# Side-chain replacements in an antibody Fv modelled against a Eubacteriales RNA-binding protein

The target is an RNA-binding protein from Eubacteriales, possibly a single domain of it.

Target sequence: MVIYEQGGLVKSLSGHDKNEIFVILREEGEYLYLADGKTRTSDKPKRKNKKHVQIIHVKKEELNQKLVQGLPVTDVEIKTFIRHFKREN

Starting Fv, numbered sequentially along each chain: VH: QVQLVQSGAEVKKPGSSVKVSCKASGGTLSKYLNSWVRQAPGQGLEWMGGIFPDFGITNYAQKFQGRVTITADESTSTAYMELSSLRSEDTAVYYCARLEFSRRTRSGGRYRQTVIWGQGTTVTVSS VL: QSALTQPASVSASPGQSITISCTGTSSDIGGFLGISWYQQHPGKAPKLLIFDISKRPSGVSHRFSGSKSGNTASLTISGLQAEDEADYYCASLKFTGEQVFGTGTKVTVL

The predicted pose of the binder on its target:
Amino acid sequence: MVIYEQGGLVKSLSGHDKNEIFVILREEGEYLYLADGKTRTSDKPKRKNKKHVQIIHVKKEELNQKLVQGLPVTDVEIKTFIRHFKREN
Amino acid sequence: QVQLVQSGAEVKKPGSSVKVSCKASGGTLSKYLNSWVRQAPGQGLEWMGGIFPDFGITNYAQKFQGRVTITADESTSTAYMELSSLRSEDTAVYYCARLEFSRRTRSGGRYRQTVIWGQGTTVTVSS
Amino acid sequence: QSALTQPASVSASPGQSITISCTGTSSDIGGFLGISWYQQHPGKAPKLLIFDISKRPSGVSHRFSGSKSGNTASLTISGLQAEDEADYYCASLKFTGEQVFGTGTKVTVL
């Protein structure tokens, strides 16, 4: 069973954004709201079906805590997390 | 049960400032979004800004940037909204609200919301 | 900052149903948790009726229901009663923490 946690990462498997990495902002049934802090900012998230993404088992705890509590996140935080992940992998 | 109690009505001259208080009775503001919303006579609700005290995060609507300051005093469970350079169009009822977001429950994974509103504070700006 | 667009007024007779629309851009509507709805009687603070598009808080009548299709959210009041005469606002809370309210709808019970 795959668990899609807020503040975790996914990679897109299809569409124009294939292979792009996103932060999970929220899970809604079979869909996720995703942001990369660049083309899909936190104020314009992408809604994508879970079947079109691959979970990456990495989560930013500070982002998770903010998102679970309904607190704002910044595009800088999102970009920084994705950049850090990409540098380490 | 938590209640938000706001300071009393104020009459102000143009160019002055007003500071409205919002005290959480029977609870706290520290872990919640404390939002400020105003309503001019016969008009709709207009968001001004909010504060998340535990995270030290303050957000302001662009329209009020530079004129509004929102703060919280954790020791008294009180939030404040100060609006400067008052104009006649700032005449409104000013509300504070506490928005609570609960984590998902295992039974549904649902995000829950509770909203508590203050009684409102009438601010009249007249020459 | 954009506002969510609502009809200025809607009226119907007791017992009928009404629907109030709330339309915005994809960024205003497609954000965090969708749309909340508030009821406001004259001289009173708003009261939460619907959150997360269609969920009712405890104590809110099942006569109130919410839905969304595309960039339009809807509040439906069935079995209209005199006490439903009030102003109704949709609202969105974005992941940025910014709150956006609709323009408001005055409901009149004929």

All structures and binding outcomes here are predictions from a modelled interface, not measurements.

## Round 1. VH F52L/VL K94R

VH Phe52, in CDR-H2, rests on target Leu71 and Pro72, while VL Lys94, in CDR-L3, grazes target Asp43. With leucine and arginine in their places, predicted affinity falls, and the starting Fv remains the working design. The variant has no reliable pose, and the two replacements cannot be separated here.

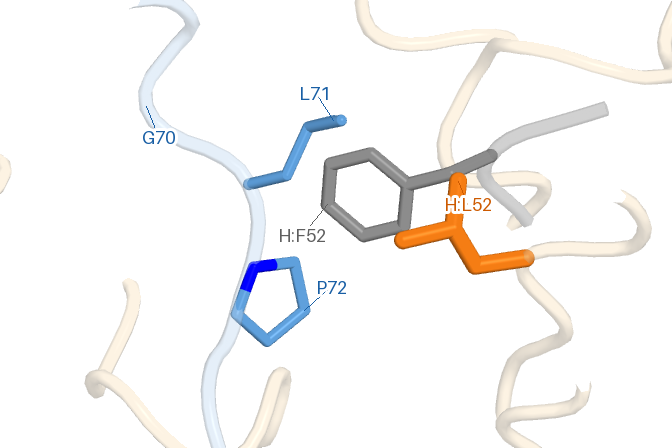
VH F52L beside target Gly70, Leu71 and Pro72, with the old side chain gray, the new one orange and target residues blue. These views use one predicted model apiece and draw its polar contacts as dashes; a bond that most other predictions lack is treated as absent in the text.

## Round 2. VH F101K/VL T96V

VH Phe101, in CDR-H3, lies against target Gln69 and Gly70, and VL Thr96 against target Asp43. The calculation disfavors the pair. Its binding geometry is uncertain, but exchanging a ring for a charge, or removing a hydroxyl beside an aspartate, could be costly.

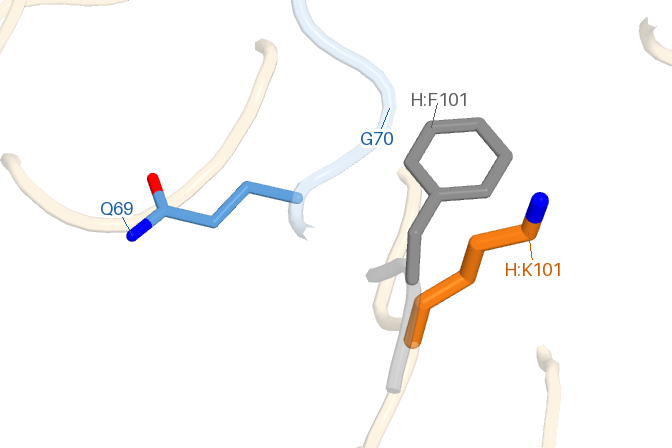
VH F101K near target Gln69 and Gly70, with the variant laid onto the earlier pose.

## Round 3. VH F52L

Leucine now replaces VH Phe52 alone, at its contact with target Leu71 and Pro72. Predicted binding is reduced. The complex is again poorly defined, so this replacement could account for the loss in round 1. Hydrophobicity alone appears insufficient at this position.

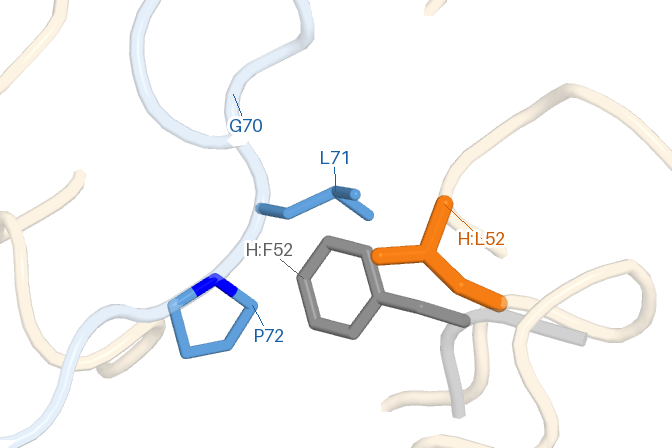
VH F52L with target Gly70, Leu71 and Pro72.

## Round 4. VL L93P/G97H

In CDR-L3, VL Leu93 and Gly97 brush target Gly70 and Pro72, respectively. Predicted affinity falls when they become proline and histidine. No dependable pose emerges. Proline constrains the backbone and histidine adds bulk, so either might distort the loop.

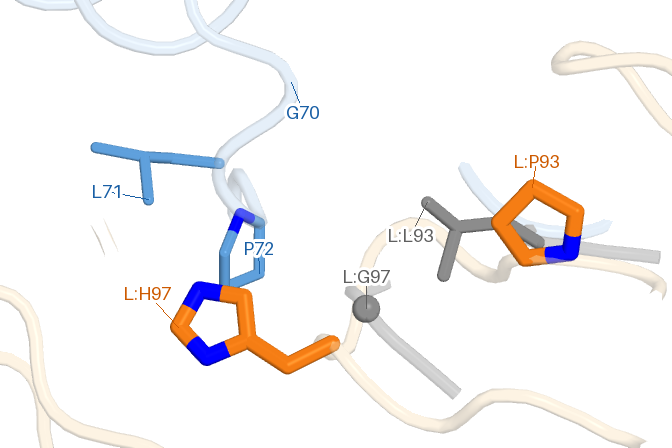
VL L93P/G97H near target Gly70, Leu71 and Pro72.

## Round 5. VH I57P/VL G97T

VH Ile57, in CDR-H2, leans on target Pro72, which VL Gly97 just reaches. This combination is disfavored by the calculation. The model cannot place the variant with confidence. Proline may bend CDR-H2, or threonine may crowd a turn suited to glycine.

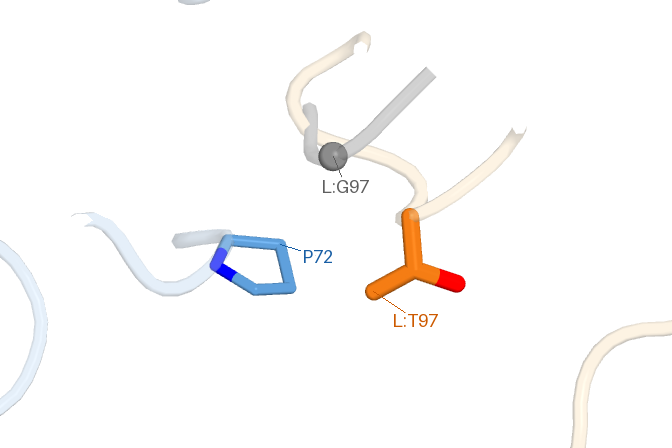
VL G97T beside target Pro72.

## Round 6. VH F55I/VL G31K

VH Phe55, in CDR-H2, covers target Lys66 and Leu71, and VL Gly31, in CDR-L1, skims target Tyr33 and Pro45. Together the replacements reduce predicted binding. Without a settled pose, the lost aromatic surface and the added lysine are both plausible causes.

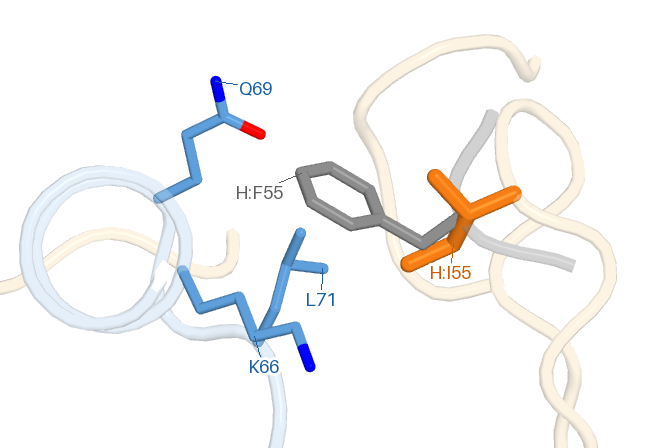
VH F55I near target Lys66, Gln69 and Leu71, with the variant laid onto the earlier pose.

## Round 7. VH R104K/VL S27I

Both positions are peripheral: VH Arg104 makes glancing contact with target Glu27, and VL Ser27 with target Asp43 and Lys44. Predicted affinity falls, leaving the starting Fv as the working design. The new pose is unreliable, and such faint original contacts do little to explain the loss.

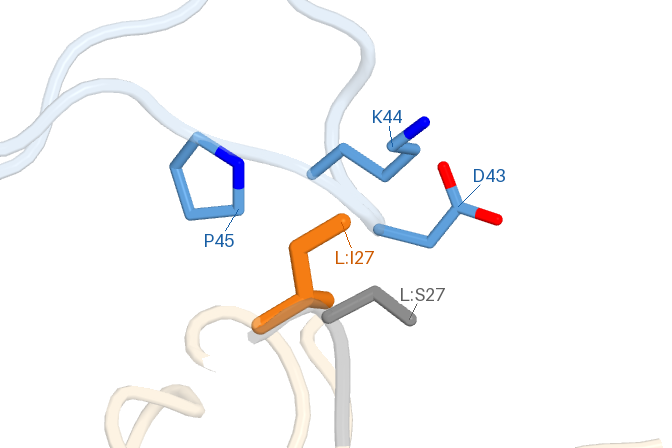
VL S27I near target Asp43, Lys44 and Pro45, with the variant laid onto the earlier pose.

## Round 8. VH F52V

Valine replaces VH Phe52, the ring lying on target Leu71 and Pro72. Predicted affinity rises sharply, and this variant becomes the working design.

VH Val52 keeps the Leu71 contact, while VL Lys94 gains a hydrogen bond to the backbone of target Asp43. Phenylalanine and leucine both reach farther than valine, so a short, β-branched side chain may let the whole Fv seat better.

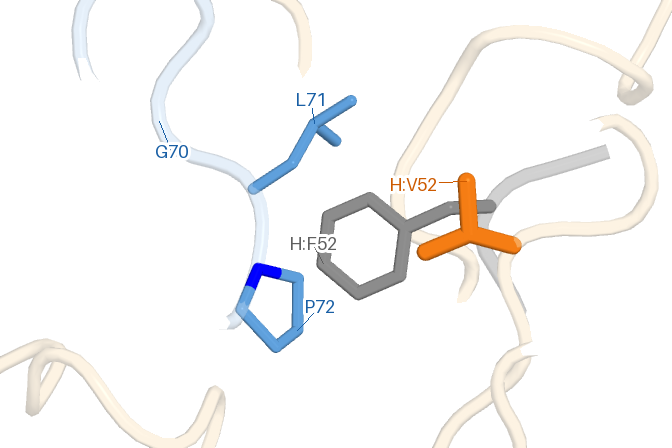
VH F52V with target Gly70, Leu71 and Pro72.

## Round 9. VL F32G

VL Phe32, in CDR-L1, sits against target Gly70 in the working design. Removing its side chain leaves predicted binding essentially unchanged, and the replacement is not kept. VL Gly32 forms a backbone hydrogen bond to target Arg26, while VL Ser27 loses contact with target Lys44. Gains and losses may roughly cancel.

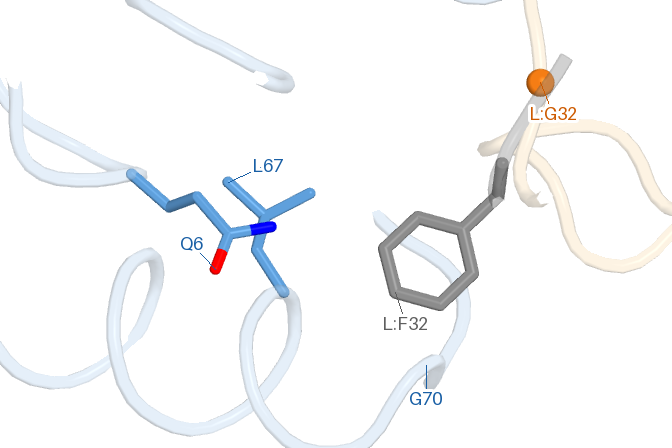
VL F32G with target Gln6, Leu67 and Gly70.

## Round 10. VL G31K/K94H

The backbone of VL Gly31 hydrogen-bonds to target Arg26, and VL Lys94 lies along target Asp43 and bonds to its backbone. The calculation strongly disfavors this pair. Although no trustworthy pose results, the charges suggest a reason: one replacement brings lysine toward an arginine, and the other withdraws it from an aspartate.

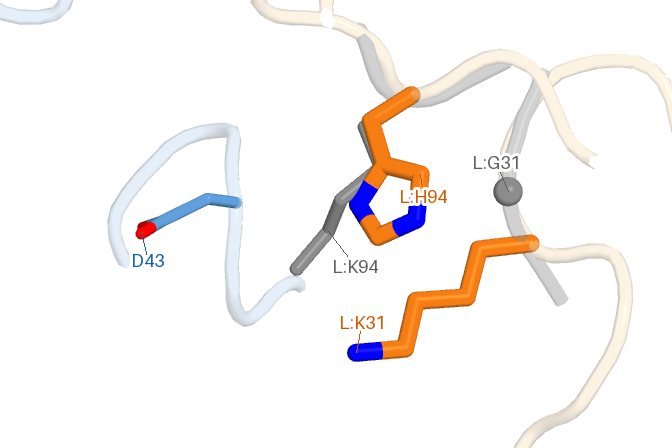
VL G31K/K94H with target Asp43.

## Round 11. VL L33M

VL Leu33, in CDR-L1, only just reaches target Arg26. With methionine, predicted affinity stays about level, and the working design stands. The new side chain touches Arg26 just as lightly. VL Ser27 loses its contact with target Lys44 and VL Lys94 its hydrogen bond to target Asp43, with no evident net cost.

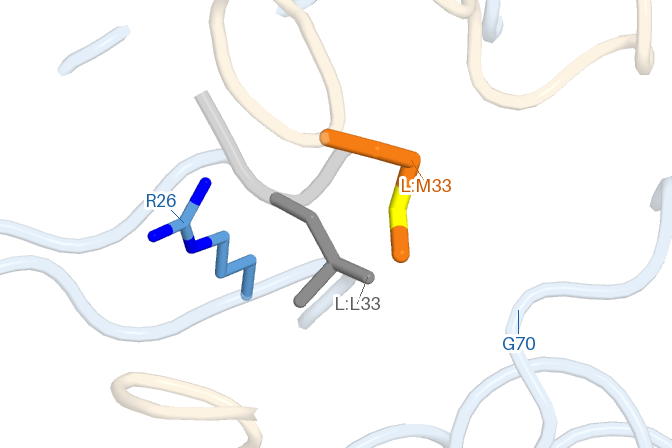
VL L33M near target Arg26 and Gly70.

## Round 12. VL D52L/G97A

VL Asp52, in CDR-L2, forms a salt bridge with target Arg26, and VL Gly97 grazes target Pro72. Predicted affinity falls steeply.

VL Leu52 cannot pair with the arginine and scarcely meets it. VL Ala97 presses on Pro72, but VL Lys94 loses its hydrogen bond to target Asp43, and VL Thr96 leaves target Ser42 and Asp43. The missing salt bridge, a displaced CDR-L3, or both may be responsible.

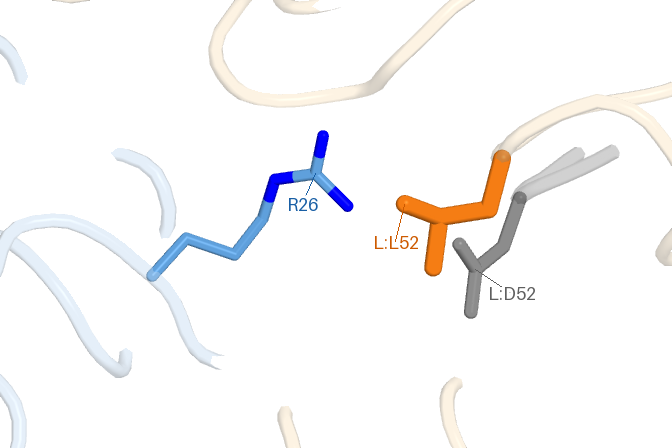
VL D52L beside target Arg26.

## Round 13. VL F95I/T96M

VL Phe95 nestles among target Leu25, Arg26, Ser42, Pro45 and Leu67, with a main-chain hydrogen bond to target Val73. Its neighbor VL Thr96 contacts target Ser42 and Asp43. Predicted binding is greatly reduced. The variant lacks a credible pose; isoleucine may underfill the ring's site, although methionine could also contribute.

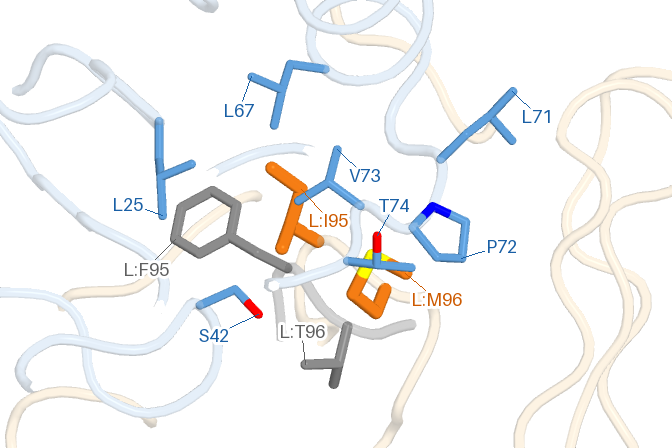
VL F95I/T96M near target Leu25, Ser42, Leu67 and Leu71 to Thr74, with the variant laid onto the earlier pose.

## Round 14. VH F55Y/F101Y

VH Phe55 contacts target Gln65, Lys66 and Leu71, and VH Phe101 contacts target Gln69 and Gly70. With a hydroxyl added to each ring, predicted affinity rises, and both tyrosines enter the working design.

VH Tyr55 retains Lys66 and Leu71 but not Gln65, while VH Tyr101 extends to target Val68. Tyrosine may suit this partly polar end of the target's helix by preserving ring packing while offering a polar tip. Neither replacement can be credited alone.

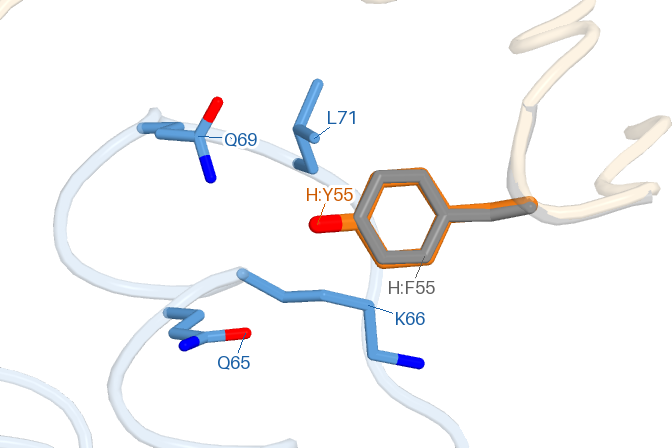
VH F55Y with target Gln65, Lys66, Gln69 and Leu71.

## Round 15. VL F32S/L33M

VL Phe32 now lies across target Leu67, Gly70 and Leu71, whereas VL Leu33 has no persistent target contact. The calculation favors the pair, which is carried into the working design.

VL Ser32 merely brushes target Arg26, and VL Met33 takes over Gly70 and Leu71. VL Gly31 loses its hydrogen bond to Arg26, and VL Thr96 its contact with target Ser42. Shrinking position 32 and introducing methionine were each neutral in an earlier background, so removing the ring may open room for methionine.

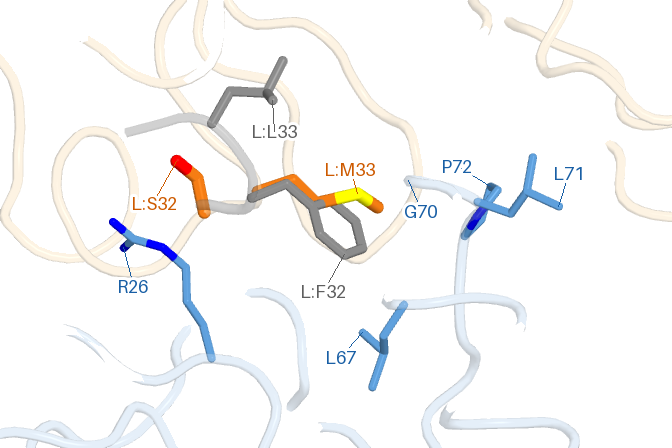
VL F32S/L33M with target Arg26, Leu67, Gly70, Leu71 and Pro72.

## Round 16. VL F95I/T96Y

VL Phe95 still occupies its site among target Leu25, Arg26, Ser42, Pro45 and Leu67, bonded to Val73 through the backbone, and VL Thr96 adjoins target Asp43. Predicted affinity drops markedly, and the pose becomes uncertain. A ring at position 96 does not rescue the loop. F95I, shared with round 13, is the likelier cause, though it is never tested alone.

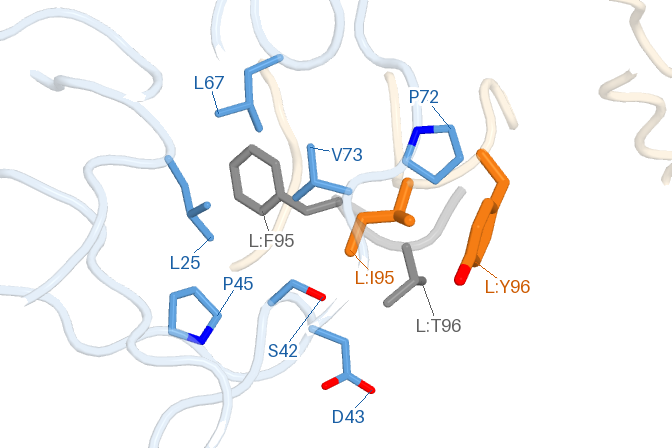
VL F95I/T96Y near target Leu25, Ser42, Asp43, Pro45, Leu67, Pro72 and Val73.

## Round 17. VH Y32L/VL L93G

VH Tyr32, in CDR-H1, lightly touches target Leu71, as VL Leu93 does target Gly70. Predicted binding is reduced, and the working design is retained.

Neither new residue holds a target contact. VH Tyr111 gains one with target Val68, but VL Lys94 loses its salt bridge to target Asp43, and VL Glu98 is no longer close to that like charge. Glycine may loosen CDR-L3, although the VH replacement could also matter.

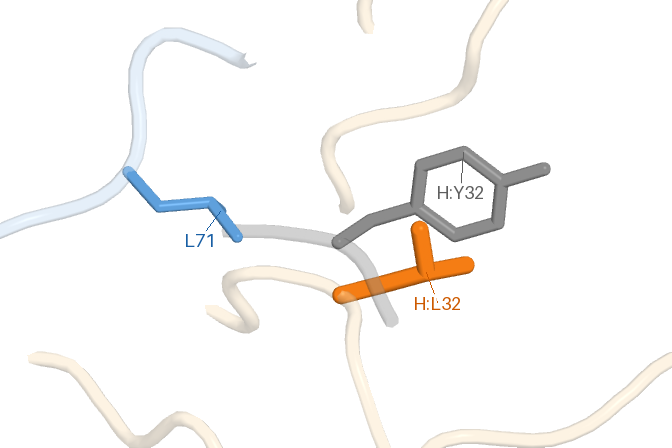
VH Y32L beside target Leu71.

## The final design and what the target favors

The best design is that of round 15, carrying VH F52V/F55Y/F101Y and VL F32S/L33M. Its modelled interface is confident, and its predicted binding is far better than that of the starting Fv.

Final sequence: VH: QVQLVQSGAEVKKPGSSVKVSCKASGGTLSKYLNSWVRQAPGQGLEWMGGIVPDYGITNYAQKFQGRVTITADESTSTAYMELSSLRSEDTAVYYCARLEYSRRTRSGGRYRQTVIWGQGTTVTVSS VL: QSALTQPASVSASPGQSITISCTGTSSDIGGSMGISWYQQHPGKAPKLLIFDISKRPSGVSHRFSGSKSGNTASLTISGLQAEDEADYYCASLKFTGEQVFGTGTKVTVL

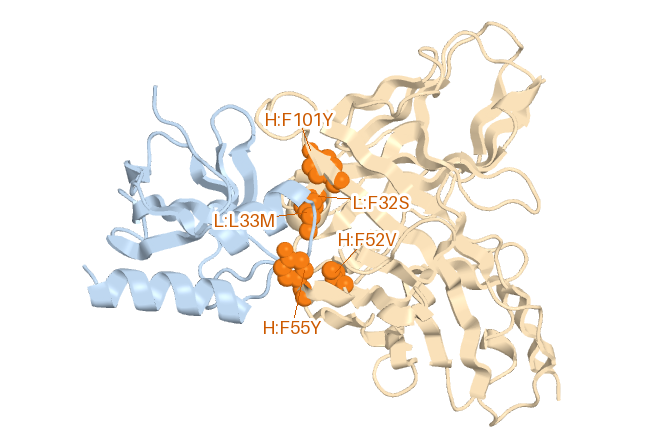
The final complex, with the target pale blue, the binder pale orange and side chains that differ from the start as orange spheres.

The predictions favor aromatic and compact hydrophobic groups along target Lys66 to Pro72. VH Val52, the only gain traced to a single replacement, covers target Leu71 and Pro72, flanked by VH Leu33 and Ile57 on the proline. Tyrosines at VH 55 and 101 suit the adjoining helix end, and a small residue at VL 32 pairs well with VL Met33 on target Gly70 and Leu71.

VL Phe95 appears to anchor the interface, with its ring among target Leu25, Arg26, Pro45 and Leu67 and its backbone bonded to target Val73. Around it, the models favor complementary polar groups: VL Lys94 and Thr96 at target Asp43, VL framework Lys68 at target Glu28, and the VL Gly30 backbone at target Arg26.

The calculations argue against leucine at VH 52. On weaker evidence, from paired replacements only, they also discourage removing the rings at VL 95, VH 55 or VH 101, placing lysine at VL 31, losing VL Asp52 or Lys94, and disturbing VL Leu93 or Gly97.